# Minibinder design against a Longibacter salinarum TonB domain

The target was a TonB C-terminal domain-containing protein from Longibacter salinarum; the sequence used may be one domain of it. The site was a set of β-strands with flanking loops and a helix, mixing hydrophobic patches with charged residues.

Target sequence: MSGMEVISHTSKYLPACFVCCVLLLGGYGAEDSLGQADPVSPERDTVVVADRPPRMIGGMKALRAQVNYPDSARRQGIEGRVFVQFIVTTEGKPVDIKVVRGLHGALDQAAINAVGKMKFDPGLLNGEPTNVVMSLPVTFELDR

Starting binder, 64 residues: QKLEVEGYSEEDMEVLKKIFRSRIKRTRKNGKDREKYKRQFRQQYAPFFDDDFMEKLMKELKKQ

No measured affinities support what follows: structures and outcomes alike were computed. Each step changed the template, meaning the best binder so far, and was compared with it.

## 1. D12N+F49H

Binder D12, in helix 1, formed salt bridges with target R81 and R101 and lay against F83. Binder F49, in a loop, rested on target R81 and P137. Our model suggested that D12N+F49H greatly hindered recognition of the target. No reliable complex emerged. Losing the charge, making the ring polar, or both could have been responsible.

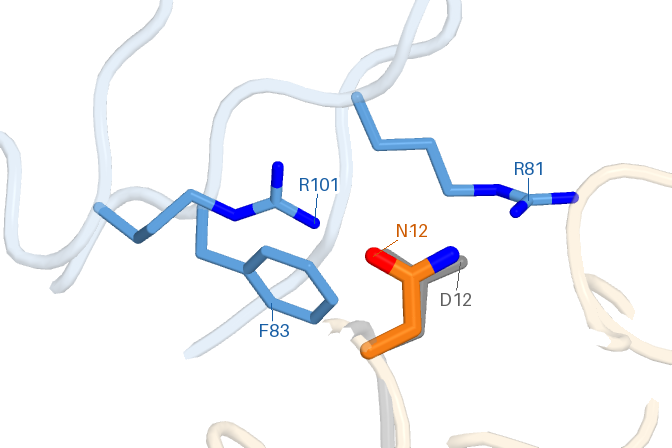
D12N overlaid on the template's pose near target R81, F83 and R101, with the old side chain gray, the new one orange and target residues blue. Each close-up shows one of several predicted models, with close polar atoms joined by dashes; only those that persist from model to model count as bonds in the text.

## 2. E11M+Y45A+P47A

Binder E11 (helix 1) paired with target R101. In helix 2, Y45 covered target S135 and P137 and hydrogen-bonded to the S135 backbone, while P47 grazed target M60. Predicted binding after E11M+Y45A+P47A deteriorated sharply. The binder could not be placed confidently. Alanine offers neither tyrosine's ring nor its hydroxyl, though the lost salt bridge may also have mattered.

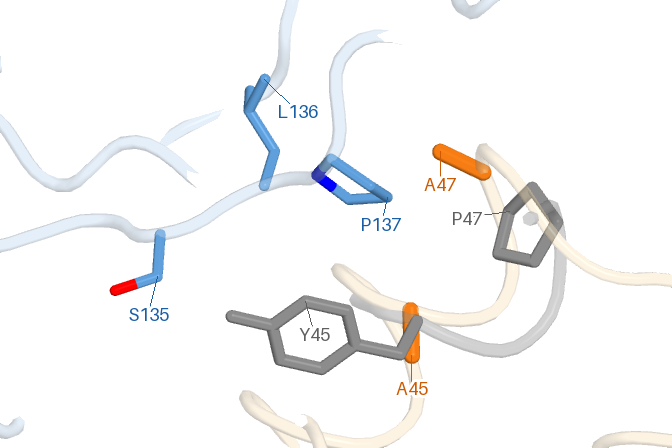
Y45A and P47A beside target S135, L136 and P137.

## 3. I19V+R26S

In helix 1, binder I19 touched target S135 and R26 touched target V48. The I19V+R26S variant was predicted to perform worse than the template. Its pose was uncertain, but both shorter side chains may have fallen short of their partners.

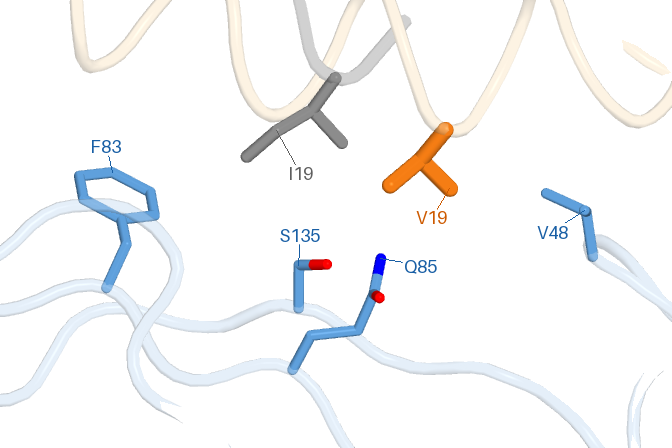
I19V with target V48, F83, Q85 and S135.

## 4. Q40M+F48I+F49W

Binder Q40 (helix 2) hydrogen-bonded to the target A50 backbone and touched P53. Binder F48 sat on target M60, L136 and P137, with F49 alongside. Q40M+F48I+F49W presumably made the binder far inferior to the template in modelled binding. No dependable pose was found. Methionine cannot supply the amide's hydrogen bond, and reshaping both phenylalanines may have spoiled their fit.

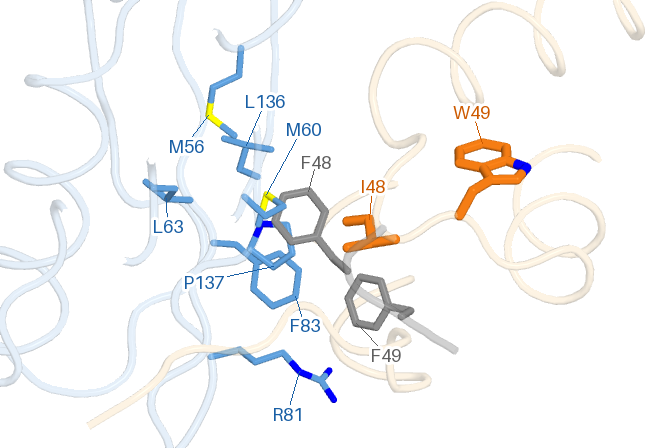
F48I and F49W near target M60, R81, L136 and P137.

## 5. Y37L+Q44I

In helix 2, binder Y37 lay on target V48 and V49, while Q44 touched target M134 and hydrogen-bonded to the S135 backbone. Our model suggested that Y37L+Q44I greatly enhanced recognition, and this became the template. L37 kept the V49 contact, I44 only brushed target P53 and M134 through L136, and binder F48 gained a backbone hydrogen bond to target R81. Aliphatic side chains may have suited this largely nonpolar surface, but the contacts hardly explained so large a gain.

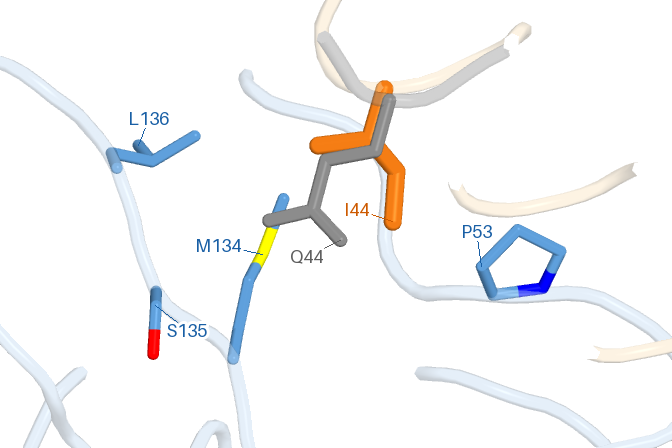
Q44I facing target P53, M134, S135 and L136.

## 6. V15T+R23Q+K62R

In helix 1, binder V15 touched target F83 and R101, while R23 lay on target V48 and V133 and hydrogen-bonded to Q85 and S135. Binder K62 (helix 3) had no lasting contact. Predicted binding after V15T+R23Q+K62R remained comparable, and the template stayed. Q23 retained only V48, and R62 remained uninvolved. New hydrogen bonds, including T15 to target R101 and binder Q40 to the target V48 backbone, may have compensated.

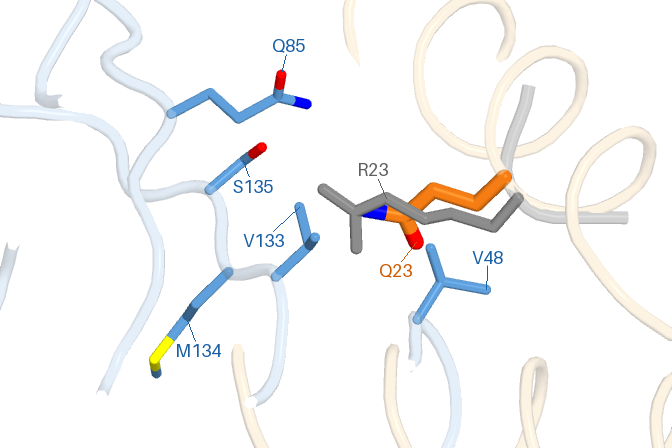
R23Q near target V48, Q85, V133 and S135.

## 7. K2M+L37E

Binder K2, in the N-terminal loop, formed a salt bridge with target E141, and L37 rested on target V49. The K2M+L37E variant was predicted to perform worse than the template. M2 lost contact, E37 only grazed V49, and binder R23 let go of target V133 and S135. Removing an ion pair and putting a charge beside valine were both plausible costs.

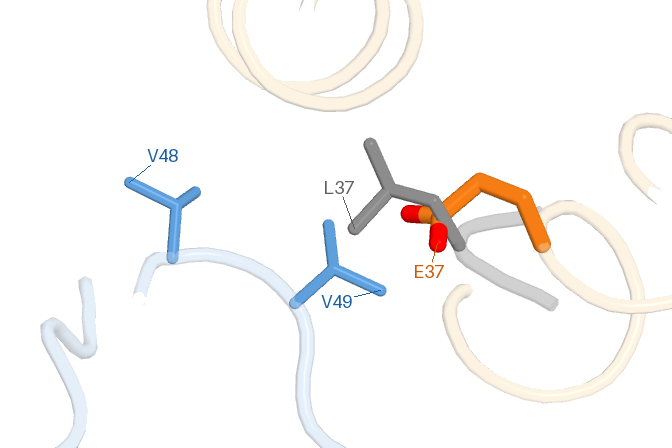
L37E beside target V48 and V49.

## 8. E11A+Y45W

Binder E11 still paired with target R101, and Y45 still bonded to the target S135 backbone. E11A+Y45W presumably left the binder far inferior to the template in predicted binding. A11 scarcely reached R101. W45 spread onto target F83 and L136 but lacked the hydrogen bond, and binder I19 and F49 lost target S135 and P137, respectively. The larger ring may have displaced its neighbors, although, as in step 2, E11 changed too.

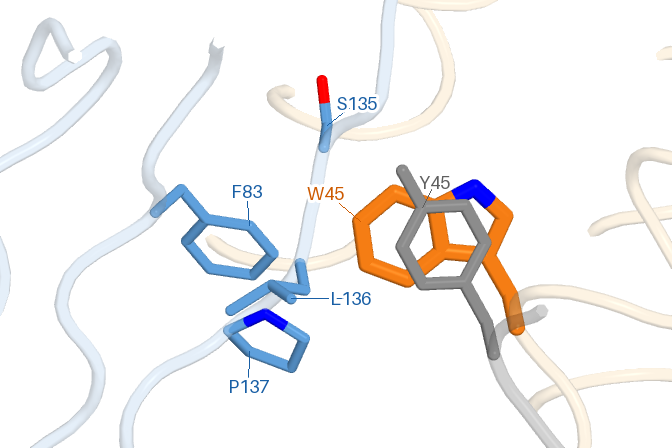
Y45W against target F83, S135, L136 and P137.

## 9. Q1R+L37N

Binder Q1, at the N-terminus, brushed target R144, and L37 lay on target V49. Our model suggested that Q1R+L37N hindered recognition. R1 made no stable contact, N37 still touched V49, and binder R23 again lost target V133 and S135. Together with step 7, this hinted that a polar side chain suited position 37 less than leucine did.

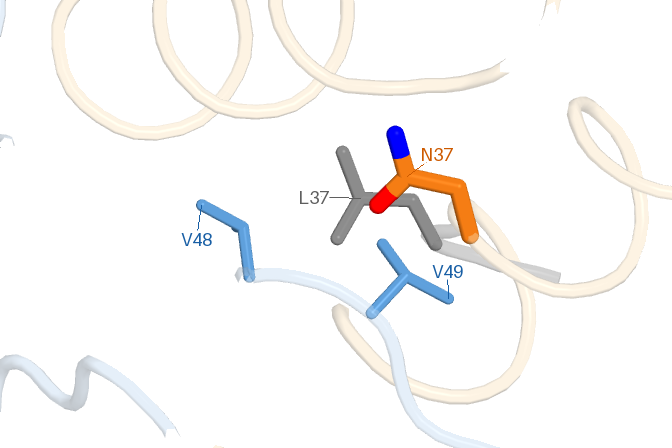
L37N beside target V48 and V49.

## 10. L16E+R23I

Binder L16 (helix 1) sat on target F83, and R23 bonded to target Q85 and S135. Predicted binding after L16E+R23I deteriorated severely. The model gave no trustworthy arrangement. Burying a carboxylate against an aromatic ring was a likely cost, and isoleucine could not replace arginine's hydrogen bonds.

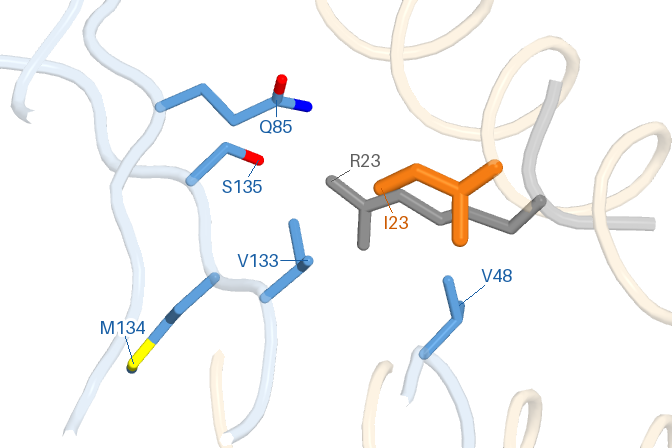
R23I near target V48, Q85, V133 and S135.

## 11. K2A+R23D+F48L

Binder K2 paired with target E141, R23 reached target Q85 and S135, and F48 covered target M60, L63, L136 and P137. The K2A+R23D+F48L variant was predicted to perform worse than the template. A2 lost contact, D23 touched only target V48, and L48 kept just M60 and P137. Binder D12 also lost its salt bridge to target R101. Leucine may have been too small for this hydrophobic patch.

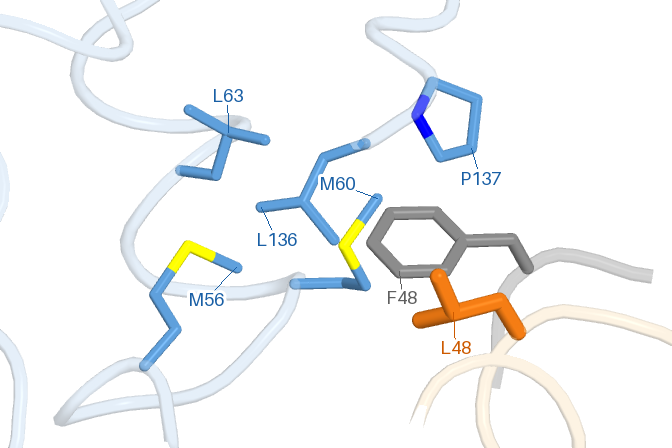
F48L among target M56, M60, L63, L136 and P137.

## 12. D12H+R23K+F49L

Binder D12 bridged target R81 and R101, R23 bonded to target Q85 and S135, and F49 lay on target R81 and P137. D12H+R23K+F49L presumably made the binder far inferior to the template in computed binding. No convincing pose resulted. As in step 1, the acid between the arginines and the phenyl ring went together, so their contributions could not be separated.

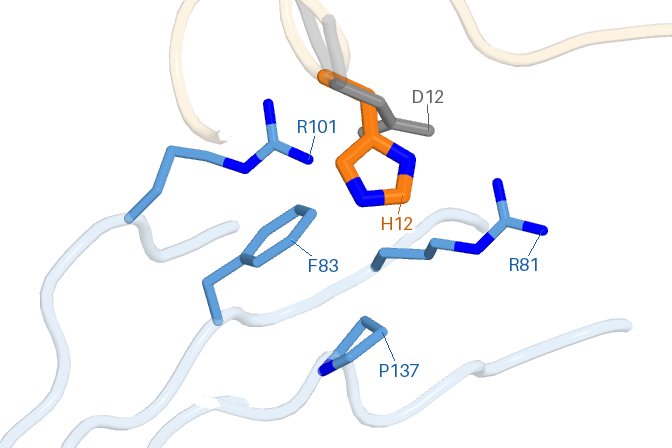
D12H overlaid on the template's pose near target R81, F83, R101 and P137.

## 13. Q1R+K2E+Y8M+R23I

In the binder's N-terminal loop, Q1 grazed target R144, K2 paired with target E141 and Y8 grazed target R81; R23 bonded to target Q85 and S135. Our model suggested that Q1R+K2E+Y8M+R23I hindered recognition. R1 and E2 made no lasting contact, M8 brushed target E79 and G80, and I23 touched only target V48. The lost salt bridge probably contributed. The milder drop here also pointed to L16E as a burden in step 10.

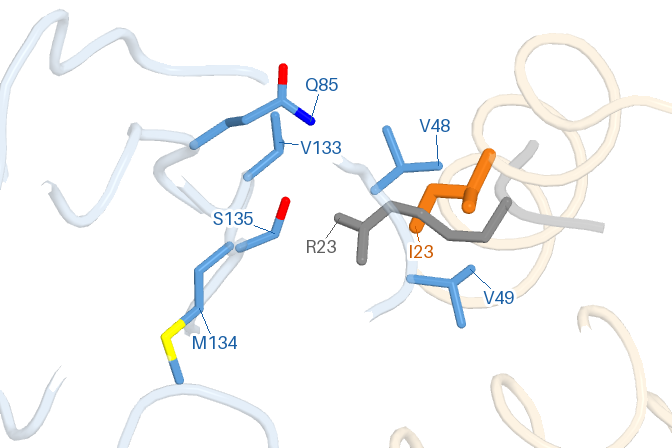
R23I with target V48, V49, Q85, V133 and S135.

## 14. E6L+Y8P+T27I

Among the binder's loop residues, E6 had no steady partner, Y8 grazed target R81, and T27 grazed target V48 and V49. Predicted binding after E6L+Y8P+T27I improved, and this became the template. L6 settled against target E79, G80 and E141, with backbone hydrogen bonds to R81 and E141. Binder G7 gained a backbone bond to R81 as F48 lost its own; P8 and I27 made only light contact. Removing an acid near two target glutamates, perhaps with proline stiffening the loop, may have let this segment dock.

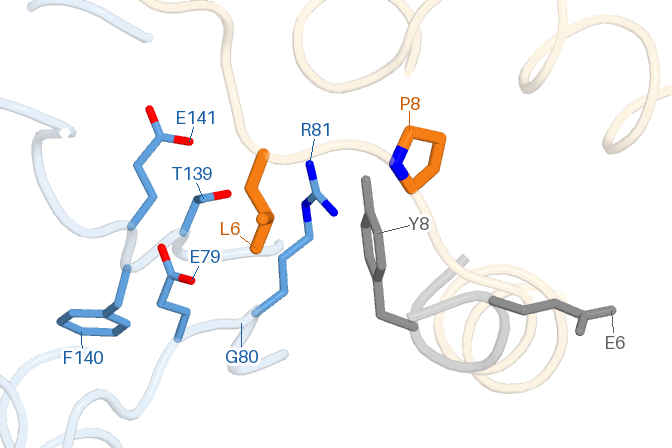
E6L and Y8P near target E79, G80, R81 and E141, with the old binder overlaid on the new pose.

## 15. I19K+F49M

Binder I19 rested on target S135, and F49 on target R81 and P137. The I19K+F49M variant was predicted to perform far worse than the template. Its placement was unreliable. A charge in a packed position, the loss of a flat ring, or both may have disrupted the interface.

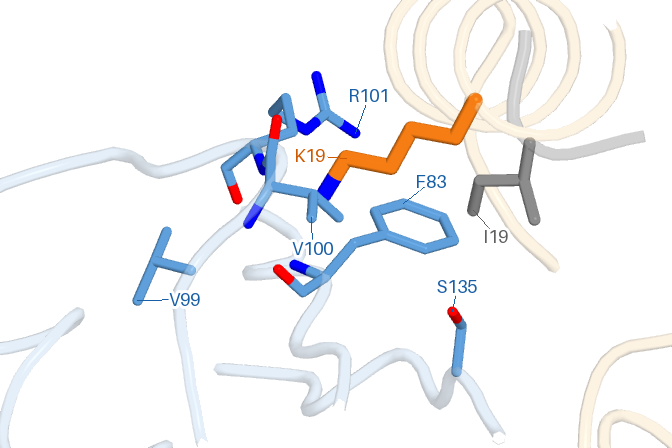
I19K overlaid on the template's pose near target F83, R101 and S135.

## 16. E4D+V15T+R23N+Q43E

Binder E4 (N-terminal loop) grazed target E141, and Q43 (helix 2) grazed target P53. Binder V15 touched target F83 and R101, and R23 bonded to target Q85 and S135. E4D+V15T+R23N+Q43E presumably made the binder superior to the template in predicted binding, and it was carried forward. D4 formed salt bridges with target R64 and R81 and hydrogen-bonded to T139, despite the like charge of nearby E141. E43 paired with target R55. T15 kept its contacts, while N23 touched only target V48. Since similar changes at 15 and 23 were neutral in step 6, the new ion pairs were the likelier source of the gain.

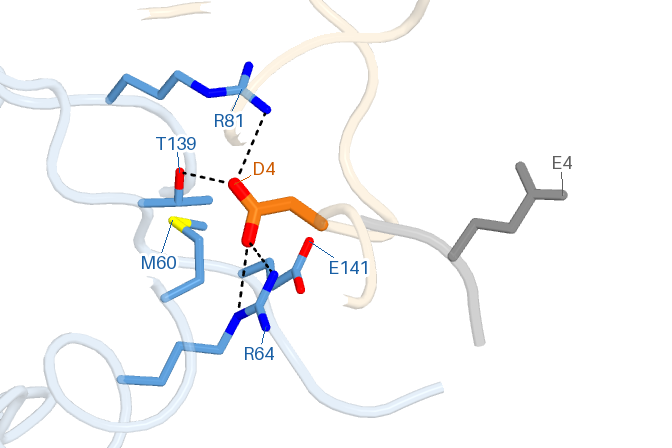
E4D near target R64, R81, T139 and E141, with the old binder overlaid on the new pose.

## 17. D4E+L16M+F49L

Binder D4 bridged target R64 and R81, L16 lay on target F83, and F49 on target R81 and P137. Our model suggested that D4E+L16M+F49L hindered recognition. E4 kept both salt bridges and M16 still touched F83, but L49 lost contact, making the missing ring the leading suspect. Binder K2 also lost a backbone hydrogen bond to target R64.

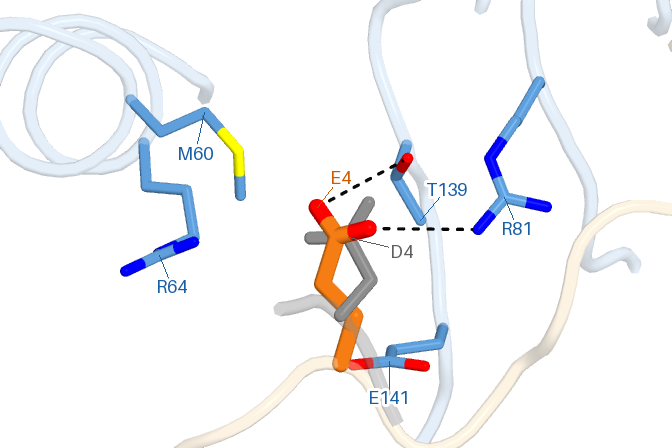
D4E near target M60, R64, R81, T139 and E141.

## The best design

The step 16 variant was the best overall, with a confidently modelled interface and much better predicted binding than the start. It carried E4D+E6L+Y8P+V15T+R23N+T27I+Y37L+Q43E+Q44I.

Final sequence: QKLDVLGPSEEDMETLKKIFRSNIKRIRKNGKDREKLKRQFREIYAPFFDDDFMEKLMKELKKQ

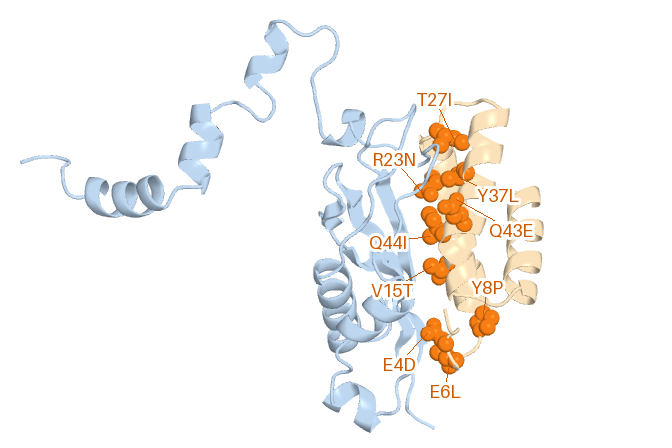
The final complex, with the target pale blue, the binder pale orange and side chains differing from the start as orange spheres.

## What the target wanted

Because changes came in groups, preferences at single positions remained inferences. The predictions favored acids facing the target's arginines: binder D4 at R64 and R81, E11 at R101, D12 at R81 and R101, and E43 at R55. They also favored an aromatic core of binder Y45, F48 and F49 around target P137, with Y45 bonded to the S135 backbone.

Around that core, they favored aliphatic binder residues: L6 by target G80, L16 on F83, I19 on S135, L37 on V49, and I44 on P53 and M134. Backbone hydrogen bonds from the binder's N-terminal loop and Q40's bonds to the target backbone completed the interface. Binder position 15 accepted threonine, and 23 accepted a neutral amide.

The predictions argued against charges at binder positions 16 and 19, polar residues at 37, and replacing K2, E11, D12 or any of the three core aromatics.